# Fitting a nanobody to a DUF3795 protein

The surface this nanobody covers combines helices and loops, with aromatic side chains set among charged ones. It belongs to a DUF3795 domain-containing protein from Desulfosporosinus.

Target sequence: MEEIAFCGNNCTMCPRYTATVSGDILRLKAVAELWYRLGYRDTIVSTDKIMCYGCPSSSFCRYEIQQCASEKRVNNCGSCKEYPCYLMIKCFEQTQKYAESLKWKCTEKEYRCLEIAFFSKKENLDSANN

Starting nanobody: QVQLVESGGGLVQAGGSLRLSCAASGRTSSIFRMGWFRQAPGKEREIVGAINLIRGYTYYADSVRGRVTISRDYAQNTVYLQMNSLKPEDTAVYYCAAGEGPLSDEDESGNFYDYWGQGTQVTVSS

Modelled complex:
Amino acid sequence: MEEIAFCGNNCTMCPRYTATVSGDILRLKAVAELWYRLGYRDTIVSTDKIMCYGCPSSSFCRYEIQQCASEKRVNNCGSCKEYPCYLMIKCFEQTQKYAESLKWKCTEKEYRCLEIAFFSKKENLDSANN
Amino acid sequence: QVQLVESGGGLVQAGGSLRLSCAASGRTSSIFRMGWFRQAPGKEREIVGAINLIRGYTYYADSVRGRVTISRDYAQNTVYLQMNSLKPEDTAVYYCAAGEGPLSDEDESGNFYDYWGQGTQVTVSS
């Protein structure tokens, strides 16, 4: 089952989510190292800080889009009547900027995974808005 | 361009408090979020916390566990970092940074902030 987060990320391809649901601490450590190598973190963080249970399962998310979507009681931002709001437009712009910066820091396989997981937000949310 | 200037650093005893300020100037309408980072000698830079300038949502690193508060003053284009219950391990140069995207887990790295201040030294004596 495809799991689209509030922000449009695809959890089924997300290294953090898939490692978390696997229950494999070594996979979580590998993701923490990957996040550091890719520049998503300034240090190799502990596994508890790399875990991600996904938006529908998480009571714990402190990130801005998840908080807004929860307050509005939508399944994801594509279901919001204000979609695409200013917050999501800025999110899409930042996503594109980061996708370009990461193209040369990853293997092709890694980049494909990130592209499906993180760089397809708008496409995923537009489908939900149908 | 955006310029960021930190102030308020100094020497303080353990258990004390300090408020840092970050004044933004230039093309500030392009800024969507601001963050505070710190770097201790011999260590990598780490996030302390961040605030979204549009909606006011905040994020704080676990290492500061309820001891800091980030706030803003729109009238002066200034963001503050209030630090309480300071410990010697909080000794570092503190940097203000600004970016254009919303707060997200992927943005806990300084690599995603476009503008940086010069830093202000905070020293916590035991």

All structures and changes in binding here are predicted, not measured. Numbering runs sequentially along each chain, without an antibody scheme. Each step mutates the current lead, the best nanobody so far.

## Leu103Phe

Problem: Does CDR3 benefit from the larger side chain of Leu103Phe?

Solution: The score is about level, so leucine stays. Its backbone hydrogen-bonds to target Glu64, whereas phenylalanine only grazes target Arg62 and Tyr63. The ring apparently finds little to rest against.

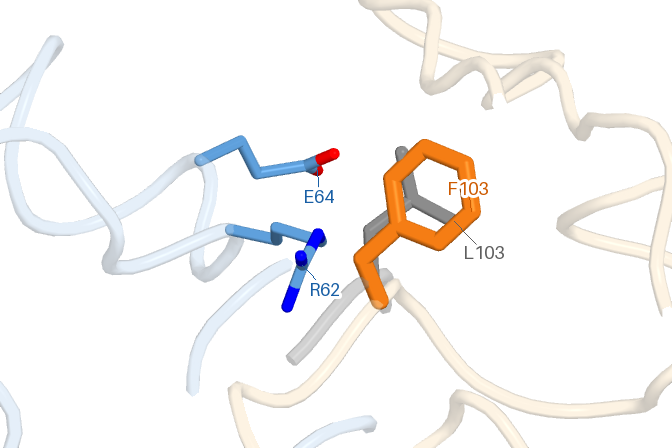
Leu103Phe near target Arg62 and Glu64, with the old side chain gray, the new orange and the target blue. These views use one predicted model apiece and draw its polar contacts as dashes; the text follows the consensus of the predictions, so the two can differ.

## Tyr59Arg

Problem: What does Tyr59Arg do in CDR2?

Solution: It roughly ties and is not kept. Tyrosine packs against and hydrogen-bonds to target Arg62; arginine bonds to that residue's backbone instead.

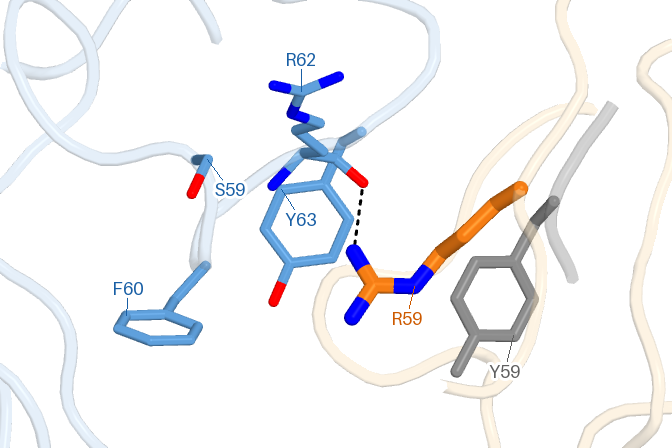
Tyr59Arg beside target Arg62 and Tyr63.

## Tyr57Gln

Problem: Can CDR2 spare a ring through Tyr57Gln?

Solution: The score hardly moves, and tyrosine remains. Glutamine retains packing on target Glu64 but loses target Gln67 and Glu71. Binder Arg55 now meets Gln67, perhaps compensating.

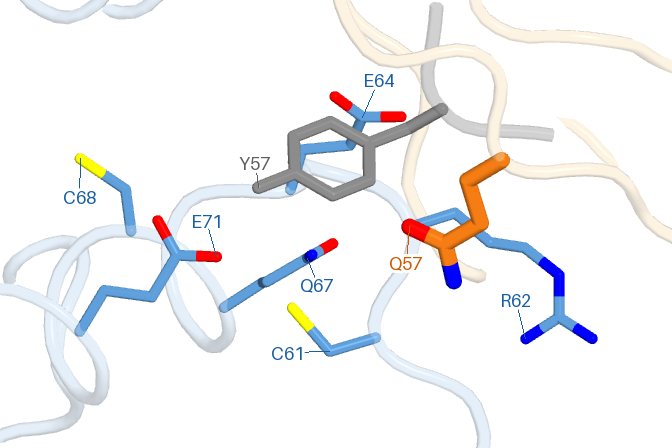
Tyr57Gln with target Glu64, Gln67 and Glu71.

## Arg55His, Tyr57Arg and Phe112Leu

Problem: What if Arg55His and Tyr57Arg in CDR2 join Phe112Leu in CDR3?

Solution: The variant is inferior by the score and is dropped. In the current lead, Arg55 makes marginal contact, Tyr57 bonds to target Glu71, and Phe112 lies against target Tyr40 and Tyr98. Losing both rings may matter, but the variant cannot be placed reliably.

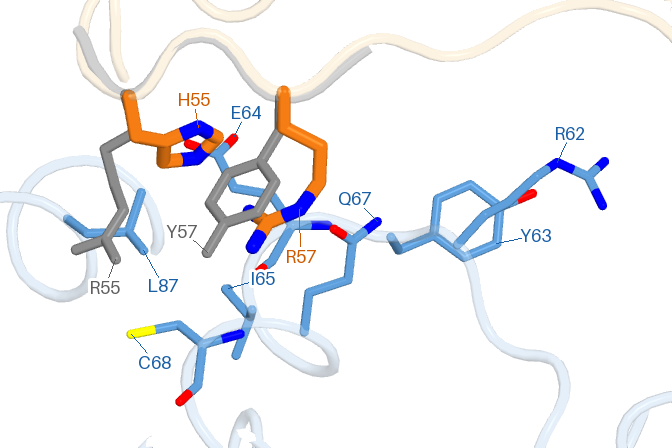
Tyr57Arg and Arg55His overlaid on the earlier pose, near target Glu64 and Gln67.

## Asp114Leu

Problem: How does CDR3 respond when Asp114Leu removes a charge?

Solution: The score is essentially unchanged; aspartate stays. Leucine loses the salt bridge to target Lys97, but binder Glu100 takes it over, possibly masking the loss.

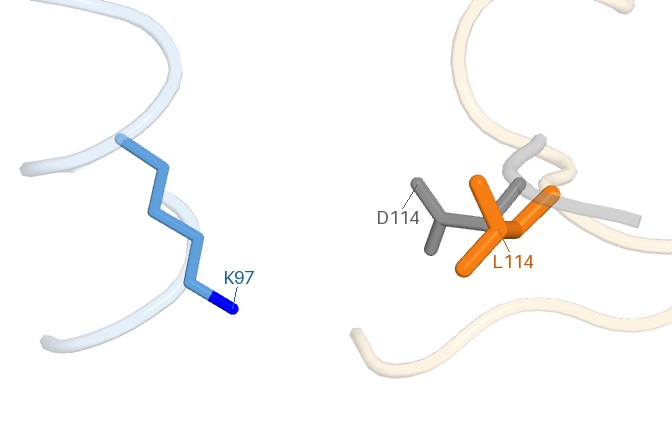
Asp114Leu with target Lys97.

## Tyr59Lys

Problem: How does Tyr59Lys fare in CDR2?

Solution: It scores about the same and is set aside. Lysine gives up tyrosine's hold on target Arg62 and finds no stable partner, suggesting this contact contributes little.

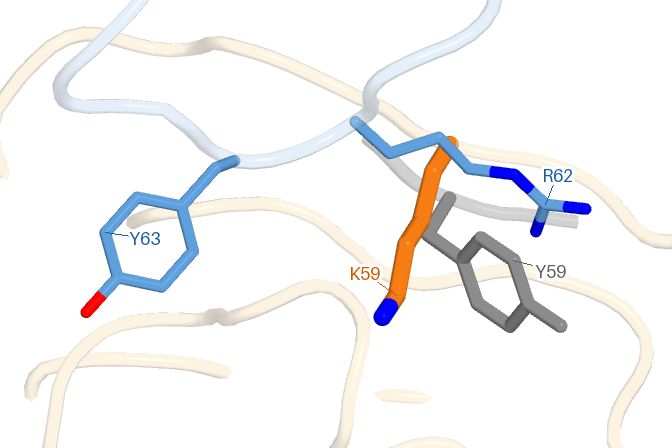
Tyr59Lys near target Arg62 and Tyr63.

## Asp107Glu

Problem: Does lengthening a CDR3 acid, Asp107Glu, matter?

Solution: The mutant is superior by the score and becomes the current lead. Aspartate has no lasting contact; glutamate brushes target Tyr63, which also gains a hydrogen bond from the backbone of binder Asp105. The benefit may be indirect, through loop positioning.

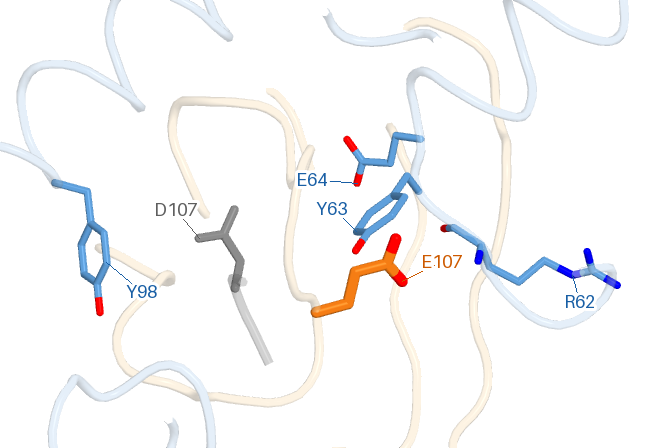
Asp107Glu with target Tyr63 and Tyr98.

## Ser109Lys

Problem: What follows from Ser109Lys in CDR3?

Solution: By the score it is far inferior, so serine stays. Serine nestles against target Tyr40 and Arg41, bonding to target Asp42 and the Gly39 backbone. A long cation may crowd this loop or repel Arg41, though no dependable pose emerges to show it.

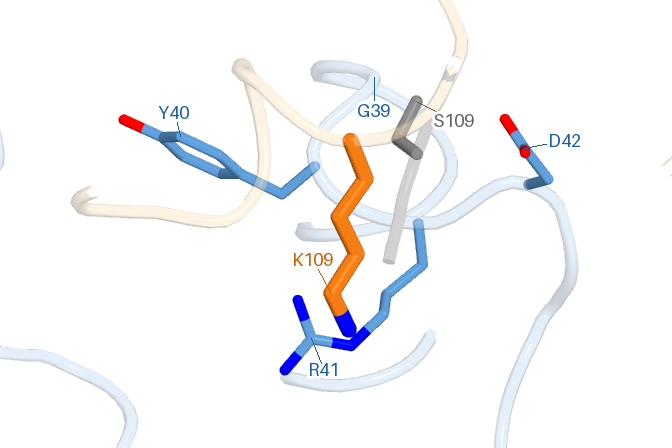
Ser109Lys overlaid on the earlier pose, beside target Gly39 through Asp42.

## Phe32Leu, Asn52Val and Asn111Leu

Problem: What do Phe32Leu, Asn52Val and Asn111Leu, one per CDR, do together?

Solution: They prove superior by the score and are carried forward. Leu32 keeps target Tyr86 and Lys90 but releases Leu87. Val52 packs on target Glu64 without asparagine's hydrogen bond. Leu111 trades a bond to the target's Gly39 backbone for packing on Gly39 and Tyr98.

Elsewhere, binder Glu106 and Phe112 gain packing, while Ser109 loses some contacts. Nonpolar packing plausibly helps, but no single mutation can take the credit.

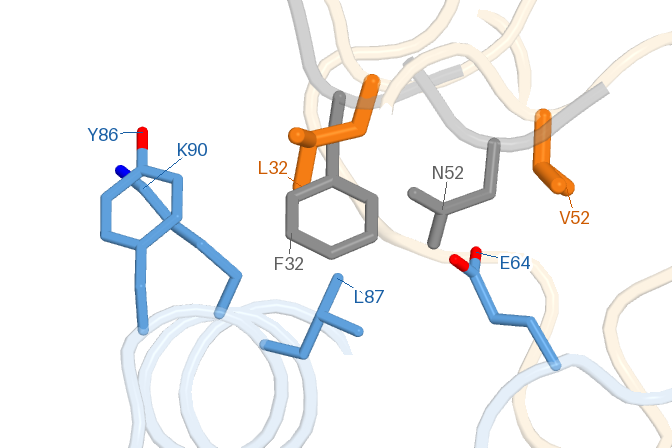
Phe32Leu and Asn52Val with target Glu64, Tyr86, Leu87 and Lys90.

## Glu106Gly

Problem: What happens when Glu106Gly deletes a CDR3 side chain?

Solution: The result is superior by the score and takes over as the current lead. Glutamate forms salt bridges with target Arg16 and Arg41 and packs on target Trp35, Tyr40 and Phe118; glycine keeps only a backbone bond to Arg41. Binder Ile47 and Glu108 gain backbone bonds to target Asp42 and Tyr40 respectively, while contacts with target Tyr36 and Arg62 are lost. Perhaps burying glutamate costs more than its contacts repay, or glycine lets the loop settle.

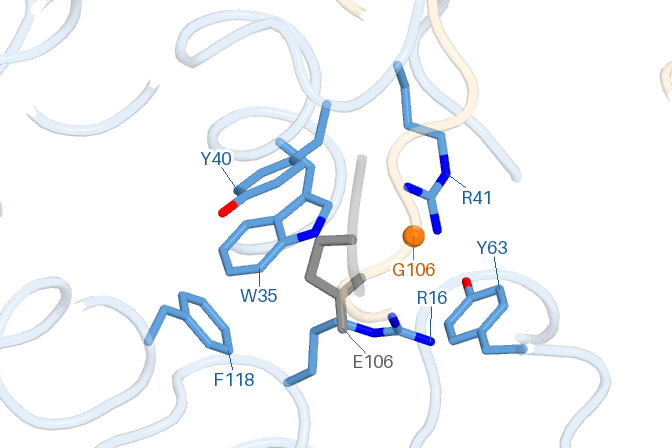
Glu106Gly among target Arg16, Trp35, Tyr40 and Arg41.

## Val52Asn, Pro102Gly and Gly106Glu

Problem: What if two reversions, Val52Asn and Gly106Glu, accompany Pro102Gly in CDR3?

Solution: This combination is far inferior by the score and is discarded. Asn52 still meets target Glu64, and Glu106 recovers its contacts, but the pose shifts. Proline packs among target Glu64, Ile65, Leu87, Lys90 and Cys91, a patch glycine only skims. Losing its bulk and rigidity may compound the reversal at 106.

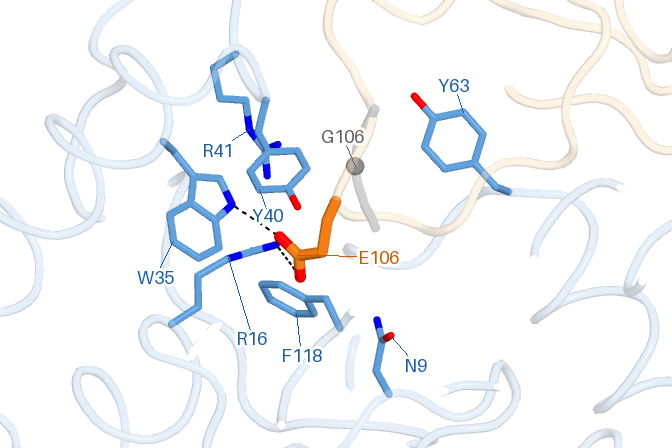
Gly106Glu among target Arg16, Trp35 and Arg41.

## Ser29Ala, Pro102Ile and Gly106Ala

Problem: How does Ser29Ala in CDR1 combine with Pro102Ile and Gly106Ala?

Solution: The trio is far inferior by the score; the current lead stands. Ser29 scarcely reaches target Tyr86, whereas Pro102 and Gly106 both make backbone bonds to the target. Replacing them may reshape CDR3, but without a trustworthy pose the cause is unresolved.

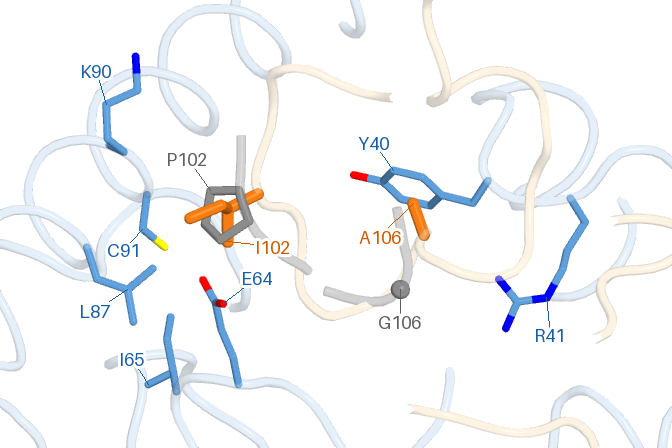
Pro102Ile and Gly106Ala with target Arg41, Ile65 and Leu87.

## Gly99Ser

Problem: What does Gly99Ser bring to the base of CDR3?

Solution: It is inferior by the score, so glycine stays. Glycine has no regular partner, while serine hydrogen-bonds to target Gln94, and binder Glu107 gains target Trp35 and Arg41. However, binder Leu103 and Ser104 lose backbone bonds to target Glu64 and Gln66, which may outweigh those gains.

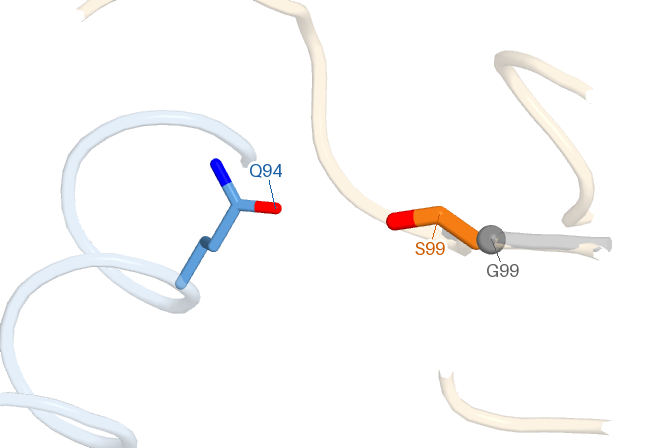
Gly99Ser beside target Gln94.

## Ser29Phe, Thr58Ala and Gly99Ser

Problem: How does Gly99Ser behave alongside Ser29Phe in CDR1 and Thr58Ala in CDR2?

Solution: The set is comparable by the score and is not adopted. Neither 29 nor 58 engages the target firmly, before or after. Ser99 now only brushes target Gln94, and binder Arg55 gains target Gln67. Serine's cost seems to depend on context.

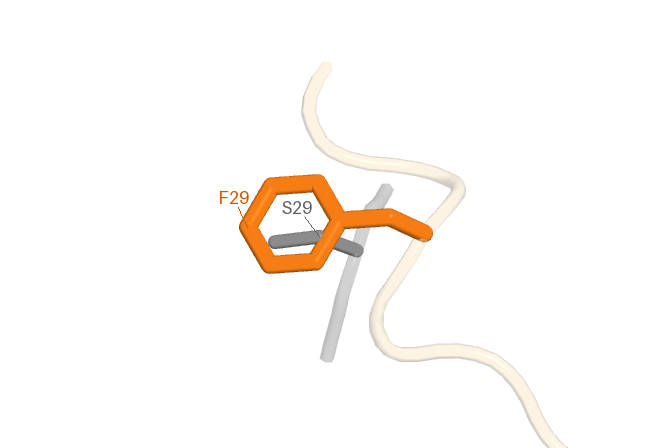
Ser29Phe, with no target residue near enough to draw.

## Tyr57Lys, Asp105Glu and Glu107Phe

Problem: What comes of Tyr57Lys in CDR2 with Asp105Glu and Glu107Phe in CDR3?

Solution: The design is inferior by the score and is left behind. Lys57 loses tyrosine's bonds to target Gln67 and Glu71. Residue 105 leaves target Asn9, Phe118 and Lys121 for Arg16, Trp35, Arg41 and Tyr63. Residue 107, by now bonded to target Gln94, packs on Tyr63 instead. A glutamate again approaches Trp35 and Arg41, possibly at a cost, though nothing isolates its role.

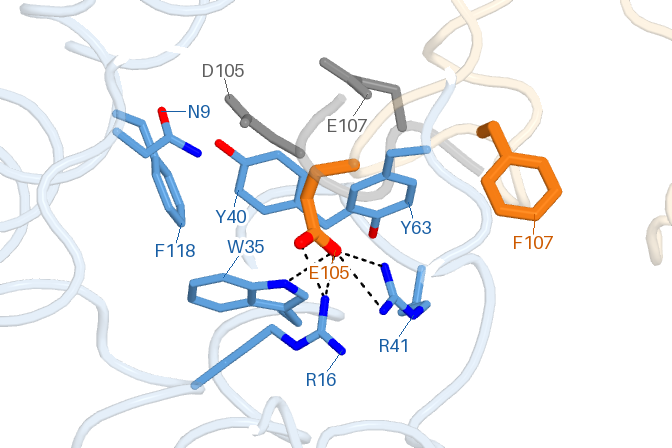
Asp105Glu and Glu107Phe with target Arg16, Trp35, Arg41 and Tyr63.

## Arg55Gly, Pro102Gly and Phe112Ser

Problem: What is the effect of shrinking side chains through Arg55Gly, Pro102Gly and Phe112Ser?

Solution: By the score the variant is far inferior, and it is rejected. It removes Arg55, now salt-bridged to target Glu71, along with Pro102 against the target helices and Phe112 against target Tyr40, Gln94 and Tyr98. Lost packing is a plausible cause, although the new pose is uncertain.

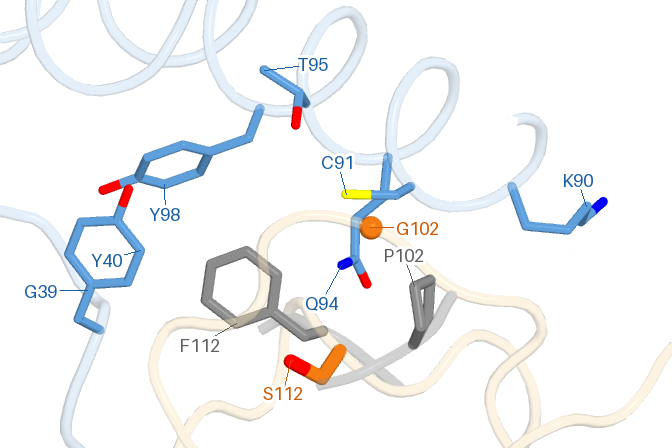
Pro102Gly and Phe112Ser overlaid on the earlier pose, near target Tyr40, Gln94 and Tyr98.

## The resulting nanobody

The best design carries Phe32Leu, Asn52Val, Glu106Gly, Asp107Glu and Asn111Leu, and is far superior to the start by the score.

Final sequence: QVQLVESGGGLVQAGGSLRLSCAASGRTSSILRMGWFRQAPGKEREIVGAIVLIRGYTYYADSVRGRVTISRDYAQNTVYLQMNSLKPEDTAVYYCAAGEGPLSDGEESGLFYDYWGQGTQVTVSS

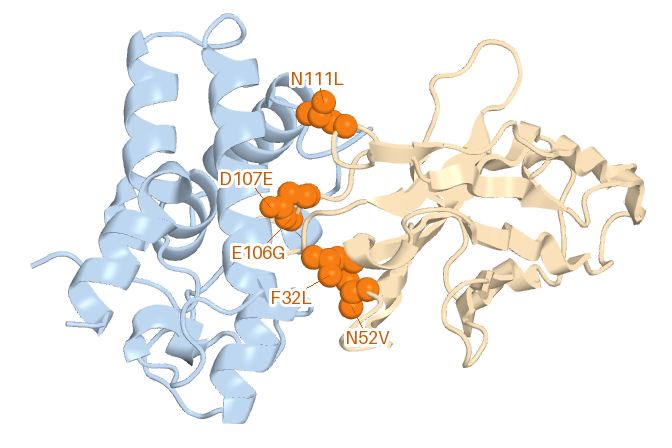
The final complex, target pale blue and binder pale orange, with mutated side chains as orange spheres.

## What this target wants

The predictions favor an interface carried by CDR3: proline at 102 against the target helices, backbone bonds from 103 and 104, glycine at 106, small polar serine at 109 and glutamate at 107. With less direct evidence, they favor aspartate at 105, an aromatic ring at 112 and aliphatic side chains at 32, 52 and 111. Binder Arg55 and Tyr57 supply partners for target Glu71, while positions 57, 59, 103 and 114 tolerate the single mutations tried.

The predictions argue against lysine at 109, glutamate at 106, serine alone at 99 and combinations that replace Pro102 or Phe112. Preserving the fit of the CDR3 backbone appears to serve predicted binding better than accumulating side-chain contacts.